The target was a Tetracyclin repressor-like C-terminal domain-containing protein from Bradyrhizobium brasilense: MAHYSAEQVDAAVESMMVLIREGLKQDPSRDVSARLFEAILPHLMRAQITEINRGTSESRIAKAVGEVFGYWVLHLTVNGSPSHHEEIIMEFASLIANEALKRIGTRVRHTINSERGGHA

The starting design, and first baseline, was an 87-residue minibinder: SKKTFVVLAIWLLDAYDMFGPPDTPLGRLFKALSEALDYVRSNNSSESKYEIVEEALEALQKILRNPDESSDEDIEEIIEALERLID

The two are predicted to dock like this:
Amino acid sequence: MAHYSAEQVDAAVESMMVLIREGLKQDPSRDVSARLFEAILPHLMRAQITEINRGTSESRIAKAVGEVFGYWVLHLTVNGSPSHHEEIIMEFASLIANEALKRIGTRVRHTINSERGGHA
Amino acid sequence: SKKTFVVLAIWLLDAYDMFGPPDTPLGRLFKALSEALDYVRSNNSSESKYEIVEEALEALQKILRNPDESSDEDIEEIIEALERLID
Repeated sequence: MAHYSAEQVDAAVESMMVLIREGLKQDPSRDVSARLFEAILPHLMRAQITEINRGTSESRIAKAVGEVFGYWVLHLTVNGSPSHHEEIIMEFASLIANEALKRIGTRVRHTINSERGGHA
Repeated sequence: SKKTFVVLAIWLLDAYDMFGPPDTPLGRLFKALSEALDYVRSNNSSESKYEIVEEALEALQKILRNPDESSDEDIEEIIEALERLID
């Protein structure tokens, strides 16, 4: 597998952030999202590329990212009562799923021209 | 590797789908890139065809980072190169 240089990865990350920054700038009600995309997403992208360059499988990357976000979600309960911890966690999980499912419906293209759920 | 290139391309394509304006020369370039990427991956294409798509991705990245340094004609040239790849 070919390695991309740190400079090439930086260029890719910056290119992506131009689109995100410009898009979110159009909606002042999403100012918090704009700040958090800027602060977090570049690191997530770099971490994924780092693992790919190590040869880590897609499923192991996904599991590890899930563990990291699962740990972070725990902090959403820090000021909530114990009787509401499960509800807070489930609400956050629903927000993630809804955002991802909404965006799949607006994709410019399909990554692979094959049946849904299958790989040709 | 082809895997790293594909992941970088998909990150950018998904950002465009979520945040990019439709119906622009840049939007057509994103569409052409997406179709060319699907083509080379689906056909187990030669390394030289992958290199053409990779060069287009790099050019697109430069346009995004330096929008004043490109013209609509520059964008159309890249689109044409990607379209010729498929034909």

The site was mostly helical. The binder's first helix lay against a hydrophobic surface that included the target's M16, L19, F37, M45 and I49, bordered by its polar Q48 and charged E14 and R107. All structures and binding effects here came from computation, not measurement.

## Variant 1: L8K+L12I+L64Q+R65N

In binder helix 1, L8 touched target Y4, A12 and I49, and L12 touched target S15, M16 and L19. In helix 3, L64 met target S15 and L19, while R65 paired with target E14. Predicted affinity fell sharply, and no reliable binding mode emerged. Polar groups on a hydrophobic face, together with a lost salt bridge, were plausible causes.

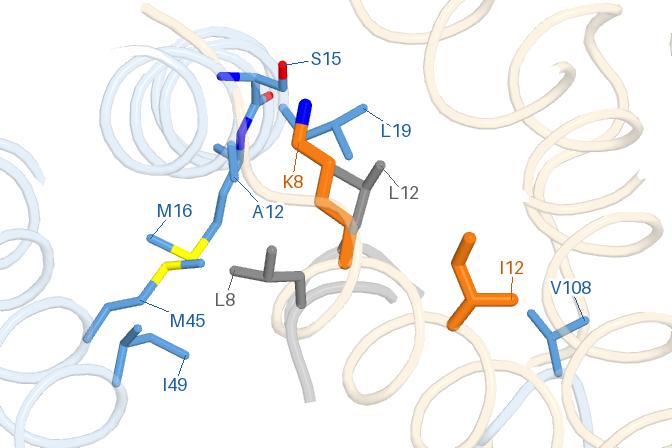
L8K+L12I laid onto the baseline's pose near target A12, M16 and L19, with old side chains gray, new ones orange and target residues blue. These views use one predicted model apiece and draw its polar contacts as dashes; a bond that most other predictions lack is treated as absent in the text.

## Variant 2: S1A+L8M+Y16P+R65Y

Besides revisiting L8 and R65, this variant changed binder Y16, which rested on target L19, and S1, which had no steady partner. It was predicted to be strongly deleterious. The binder could not be placed confidently, perhaps because proline, lacking a backbone hydrogen-bond donor, disturbed helix 1.

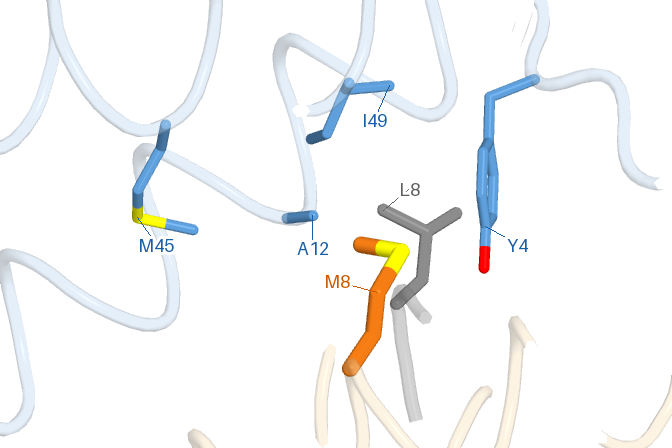
L8M beside target Y4, A12, M45 and I49.

## Variant 3: V7L+L12Y+D14N+L37A

Binder V7 touched target I52, L12 sat centrally, D14 formed a salt bridge with target R107, and L37 lay outside the interface. The variant underperformed badly in silico. Its docking was uncertain; tyrosine may have crowded the center while asparagine removed a complementary charge.

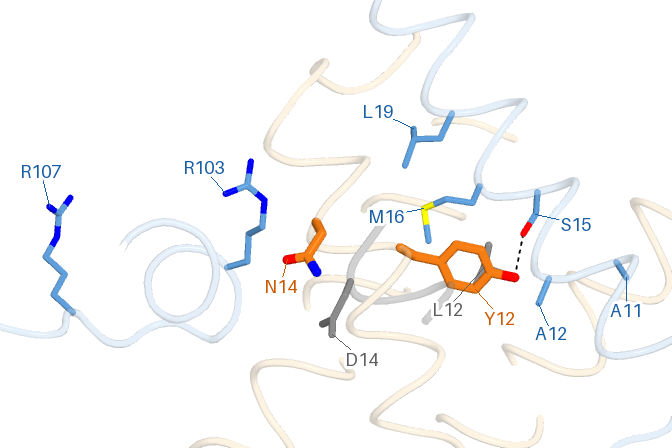
L12Y+D14N near target S15, M16, L19 and R107.

## Variant 4: I10Y+W11Y

Binder I10 only grazed target T111, whereas W11 packed against target M16, L41 and M45 and hydrogen-bonded to Q48. Predicted affinity rose, and this became the baseline.

Binder Y10 now lay against target R107, and Y11 retained target L41, M45 and the Q48 bond. The binder shifted, gaining backbone hydrogen bonds from its T4 and V7 to target Q8 and Y4, respectively, while losing some packing on target L19. An aromatic ring suits arginine's flat, charged group, and the smaller residue at 11 may have let the helix resettle, but neither change was tested alone.

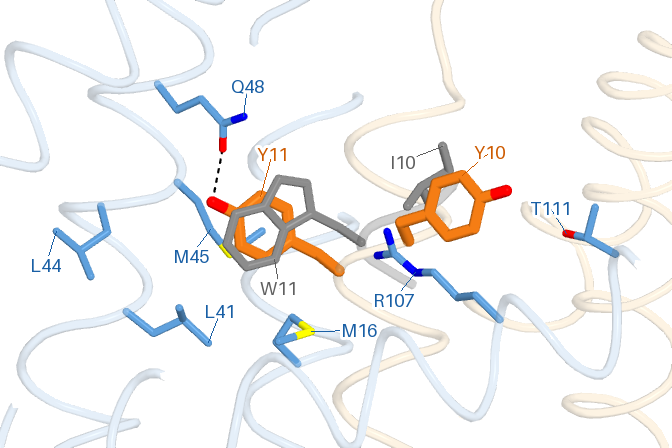
I10Y+W11Y among target L41, M45, Q48 and R107.

## Variant 5: D17N+F19M+F30K+L64R

Binder D17 paired with target R103, and F19 nestled among target I20, G23, R30 and F37. Binder F30 and L64 both touched target L19. The changes were expected to reduce affinity greatly. No convincing complex formed, possibly because two positive charges now faced a leucine.

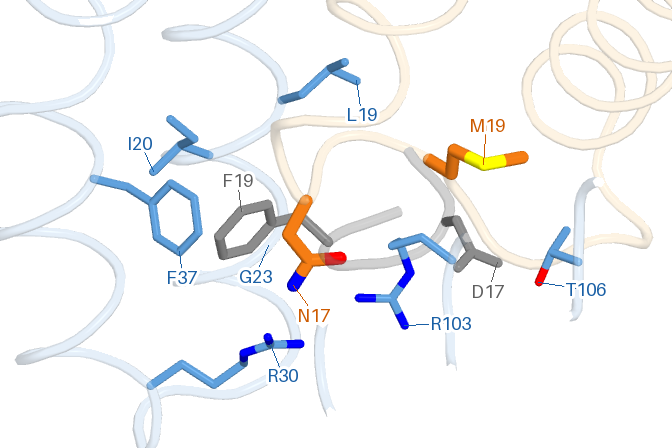
D17N+F19M laid onto the baseline's pose near target I20, F37 and R103.

## Variant 6: V7R+F30L

Binder V7 packed against target Y4 and I49, and F30, in helix 2, against target L19. The pair was expected to hurt. Binder R7 reached target E58 and L30 still met L19, but the pose moved and the bond to target Q8 disappeared. The new salt bridge apparently did not repay the disturbance.

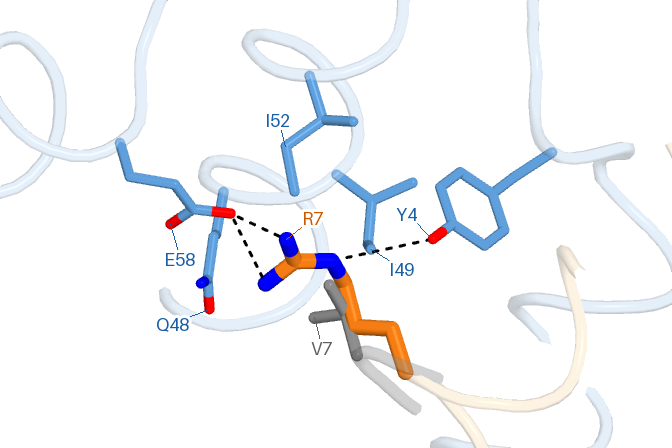
V7R near target Y4, I52 and E58.

## Variant 7: T4S+Y10N+Y11I+N44Q

Binder T4, Y10 and Y11 engaged target Q8, R107 and Q48, respectively; loop residue N44 had no partner. This variant underperformed in silico. Binder S4 bonded to target Y4 instead, and N10 still touched R107. Isoleucine could not hydrogen-bond to target Q48, which probably contributed.

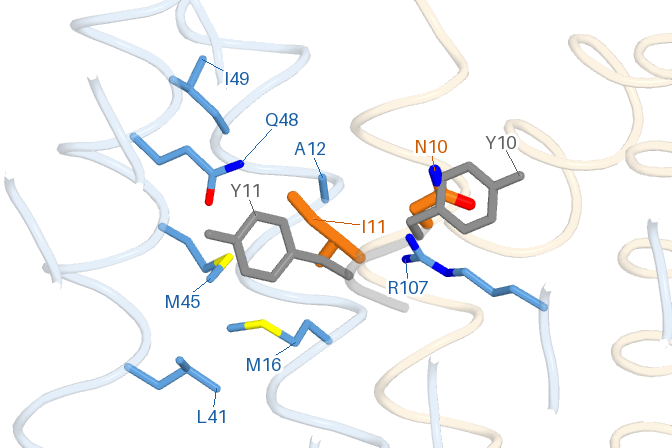
Y10N+Y11I near target M45, Q48 and R107.

## Variant 8: T4N+L8V+Y11F+D87E

Binder T4 and Y11 were changed again, along with L8, seated among target Y4, Q8, V9, A12 and I49, and the unengaged terminal D87. Predicted affinity fell. Binder N4 lost the bond to target Q8, V8 reached fewer neighbors, and F11 touched target Q48 without bonding. Packing alone seemed a poor substitute for those hydrogen bonds.

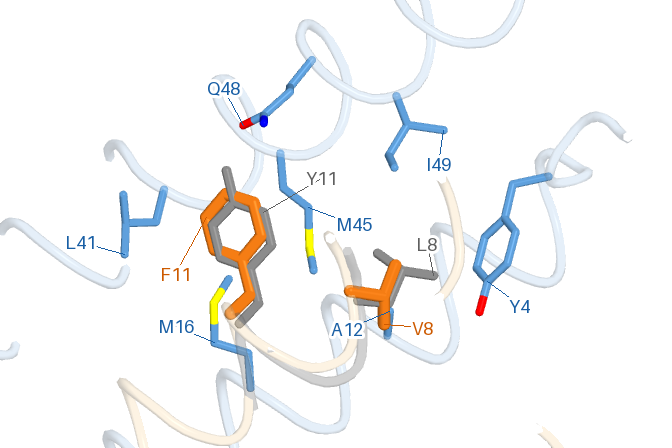
L8V+Y11F near target Y4, M45 and Q48.

## Variant 9: Y10M+M18F+F30L+Y39W

Binder Y10, M18 and F30 lay on target R107, F37 and L19, respectively, and Y39 brushed target S114. The set was predicted to be highly deleterious. Binder F18 gained packing on target E99 and R103, but M10 scarcely reached target R107, and W39 stayed peripheral. Removing the rings at 10 and 30 may have outweighed the gains.

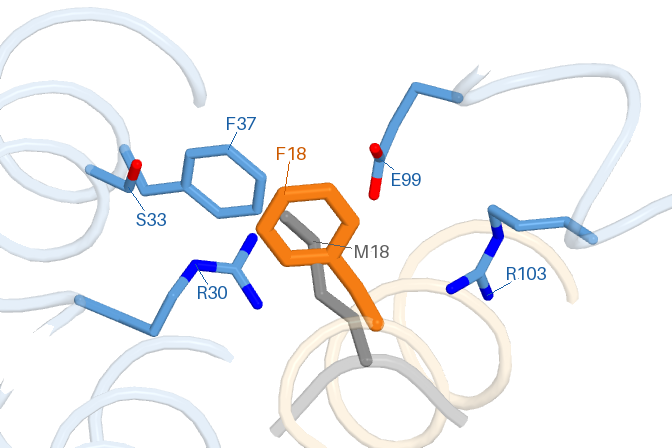
M18F among target R30, F37, E99 and R103.

## Variant 10: Y10Q+F30L+K31Y+E35S

The same two rings were replaced, together with binder E35, which touched target H110, and K31, which had no steady contact. Predicted affinity fell steeply. Binder Q10 and S35 only skimmed target R107 and H110, and the backbone bonds to target Q8 and Y4 vanished, suggesting a looser fit overall.

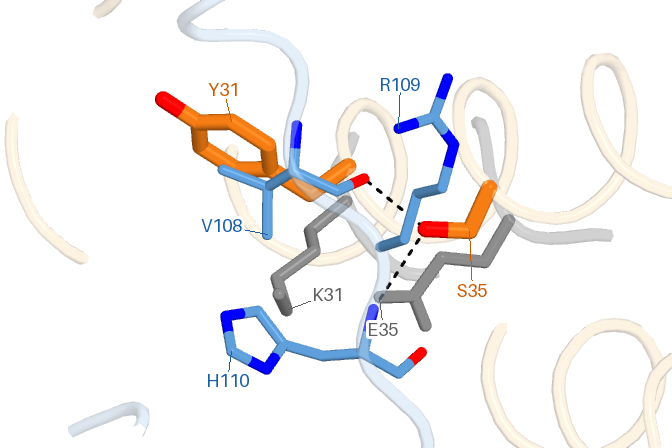
K31Y+E35S near target V108, R109 and H110.

## Variant 11: E35A+D38T+E47D+L57F

In binder helix 2, E35 touched target H110 and D38 grazed the same region. In helix 3, E47 and L57 made no steady target contact. The variant outperformed the baseline in silico and replaced it.

Binder A35 kept the H110 contact, while the other new residues stayed off the target. Elsewhere, binder L12 regained target L19, and D17 gained a hydrogen bond to target T106. The benefit may have been indirect, perhaps through alanine's helix preference or altered internal packing, but no single change could be credited.

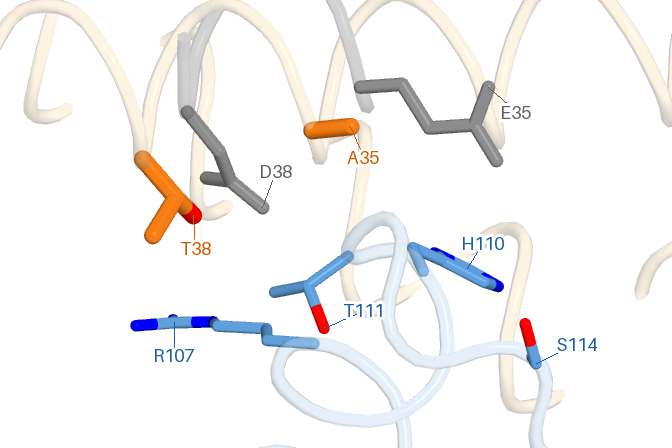
E35A+D38T near target R107, H110, T111 and S114.

## Variant 12: F19V+P21Y+S34H+I86S

Binder F19 sat between target I20 and F37, P21 touched target Q26, and S34 touched target H110; I86 lay outside the interface. These changes were expected to hurt severely. No dependable pose remained. Valine probably could not fill the space the ring had occupied.

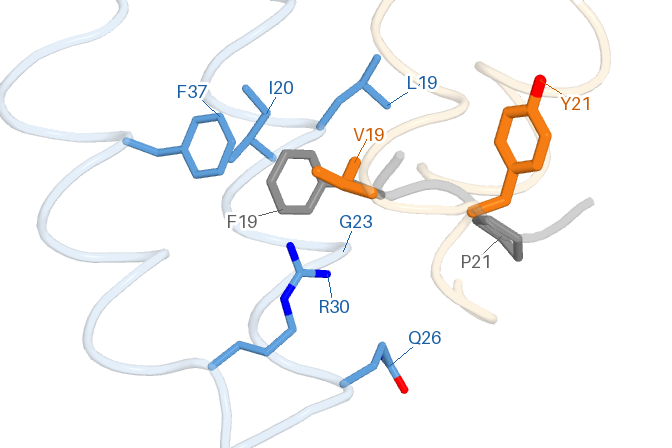
F19V+P21Y near target I20, Q26 and F37.

## Variant 13: K3R+L8V

Binder K3 brushed target Y4, while L8 packed broadly around target Y4, V9 and A12. The pair was predicted to be deleterious. Binder R3 only grazed the target, V8 lost target Q8, V9 and A12, and both nearby backbone bonds broke. A shorter, beta-branched side chain apparently seated the helix less well.

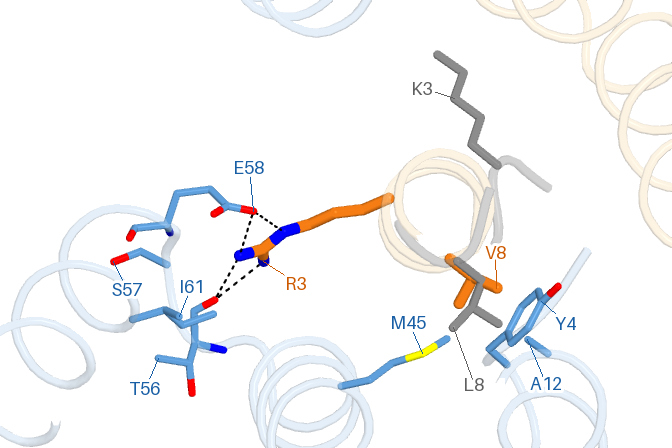
K3R+L8V near target Y4, A12 and M45.

## Variant 14: S34D+E54L

Binder S34 rested on target H110, and E54 lightly touched target Q8. Predicted affinity fell. Binder D34 largely withdrew from H110, perhaps fitting less easily than serine, and L54 made only glancing contacts. The binder's N-terminal backbone bonds were also lost, for unclear reasons.

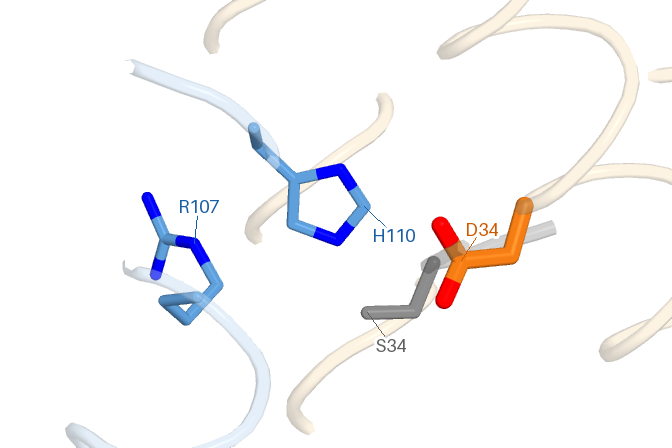
S34D beside target R107 and H110.

## Variant 15: L8V+F19Y+K31L+Q61W

Alongside L8 and F19, this variant changed binder K31, now on target H110, and Q61, which hydrogen-bonded to the backbone of target A12. It underperformed by a wide margin in silico. Binder V8 and Y19 lost target A12 and R30, respectively, L31 disengaged, and W61 bonded through its backbone to target S15 instead. The altered bulk may have displaced helix 1, whose N-terminal bonds again disappeared.

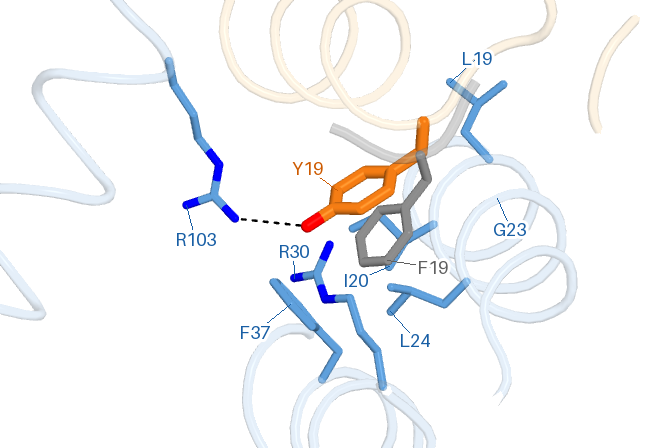
F19Y among target I20, G23, L24 and F37.

## Variant 16: T4M+L8I

Binder T4 touched target A2 and bonded to Q8, beside the patch occupied by binder L8. The pair was expected to reduce affinity markedly. Binder M4 traded its bond for packing on target Y4, I49 and I52, while I8 lost target Q8, V9 and A12. Since isoleucine matches leucine in size, shape may have mattered, although T4M could have contributed.

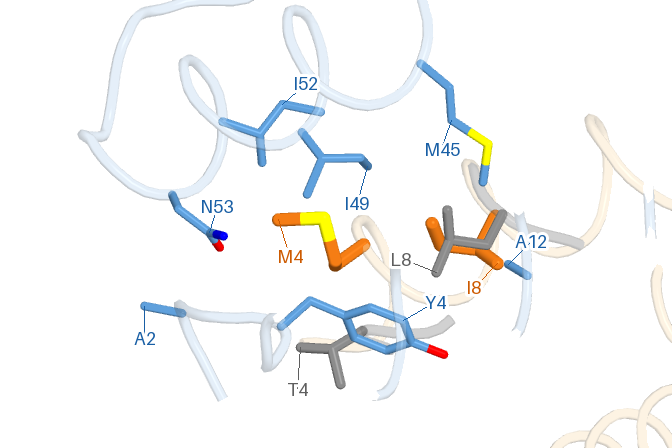
T4M+L8I near target Y4, A12, I49 and I52.

## The resulting design

Variant 11, carrying I10Y+W11Y+E35A+D38T+E47D+L57F, was the best overall and far outperformed the start in silico, with a confidently modelled interface: SKKTFVVLAYYLLDAYDMFGPPDTPLGRLFKALSAALTYVRSNNSSDSKYEIVEEAFEALQKILRNPDESSDEDIEEIIEALERLID

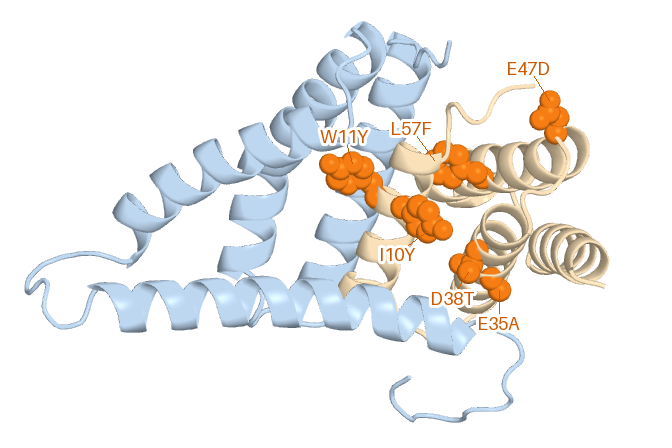
The final complex, with the target pale blue, the binder pale orange and changed side chains as orange spheres.

The predictions favored an interface carried by binder helix 1: V7, L8 and L12 on the hydrophobic surface, and F19 beside target I20 and F37. They favored tyrosine at binder 10, against target R107, and at 11, combining packing with a bond to target Q48. Acidic binder D14 and D17 complemented target R107 and R103. Support came from binder T4's backbone bond, hydrophobic F30 and L64 around target L19, and small S34 and A35 against target H110.

Because changes came in groups, these preferences remained inferences. The predictions disfavored beta-branching at binder 8, proline in helix 1, charges on the hydrophobic face, and removing the rings at 10, 11, 19 or 30.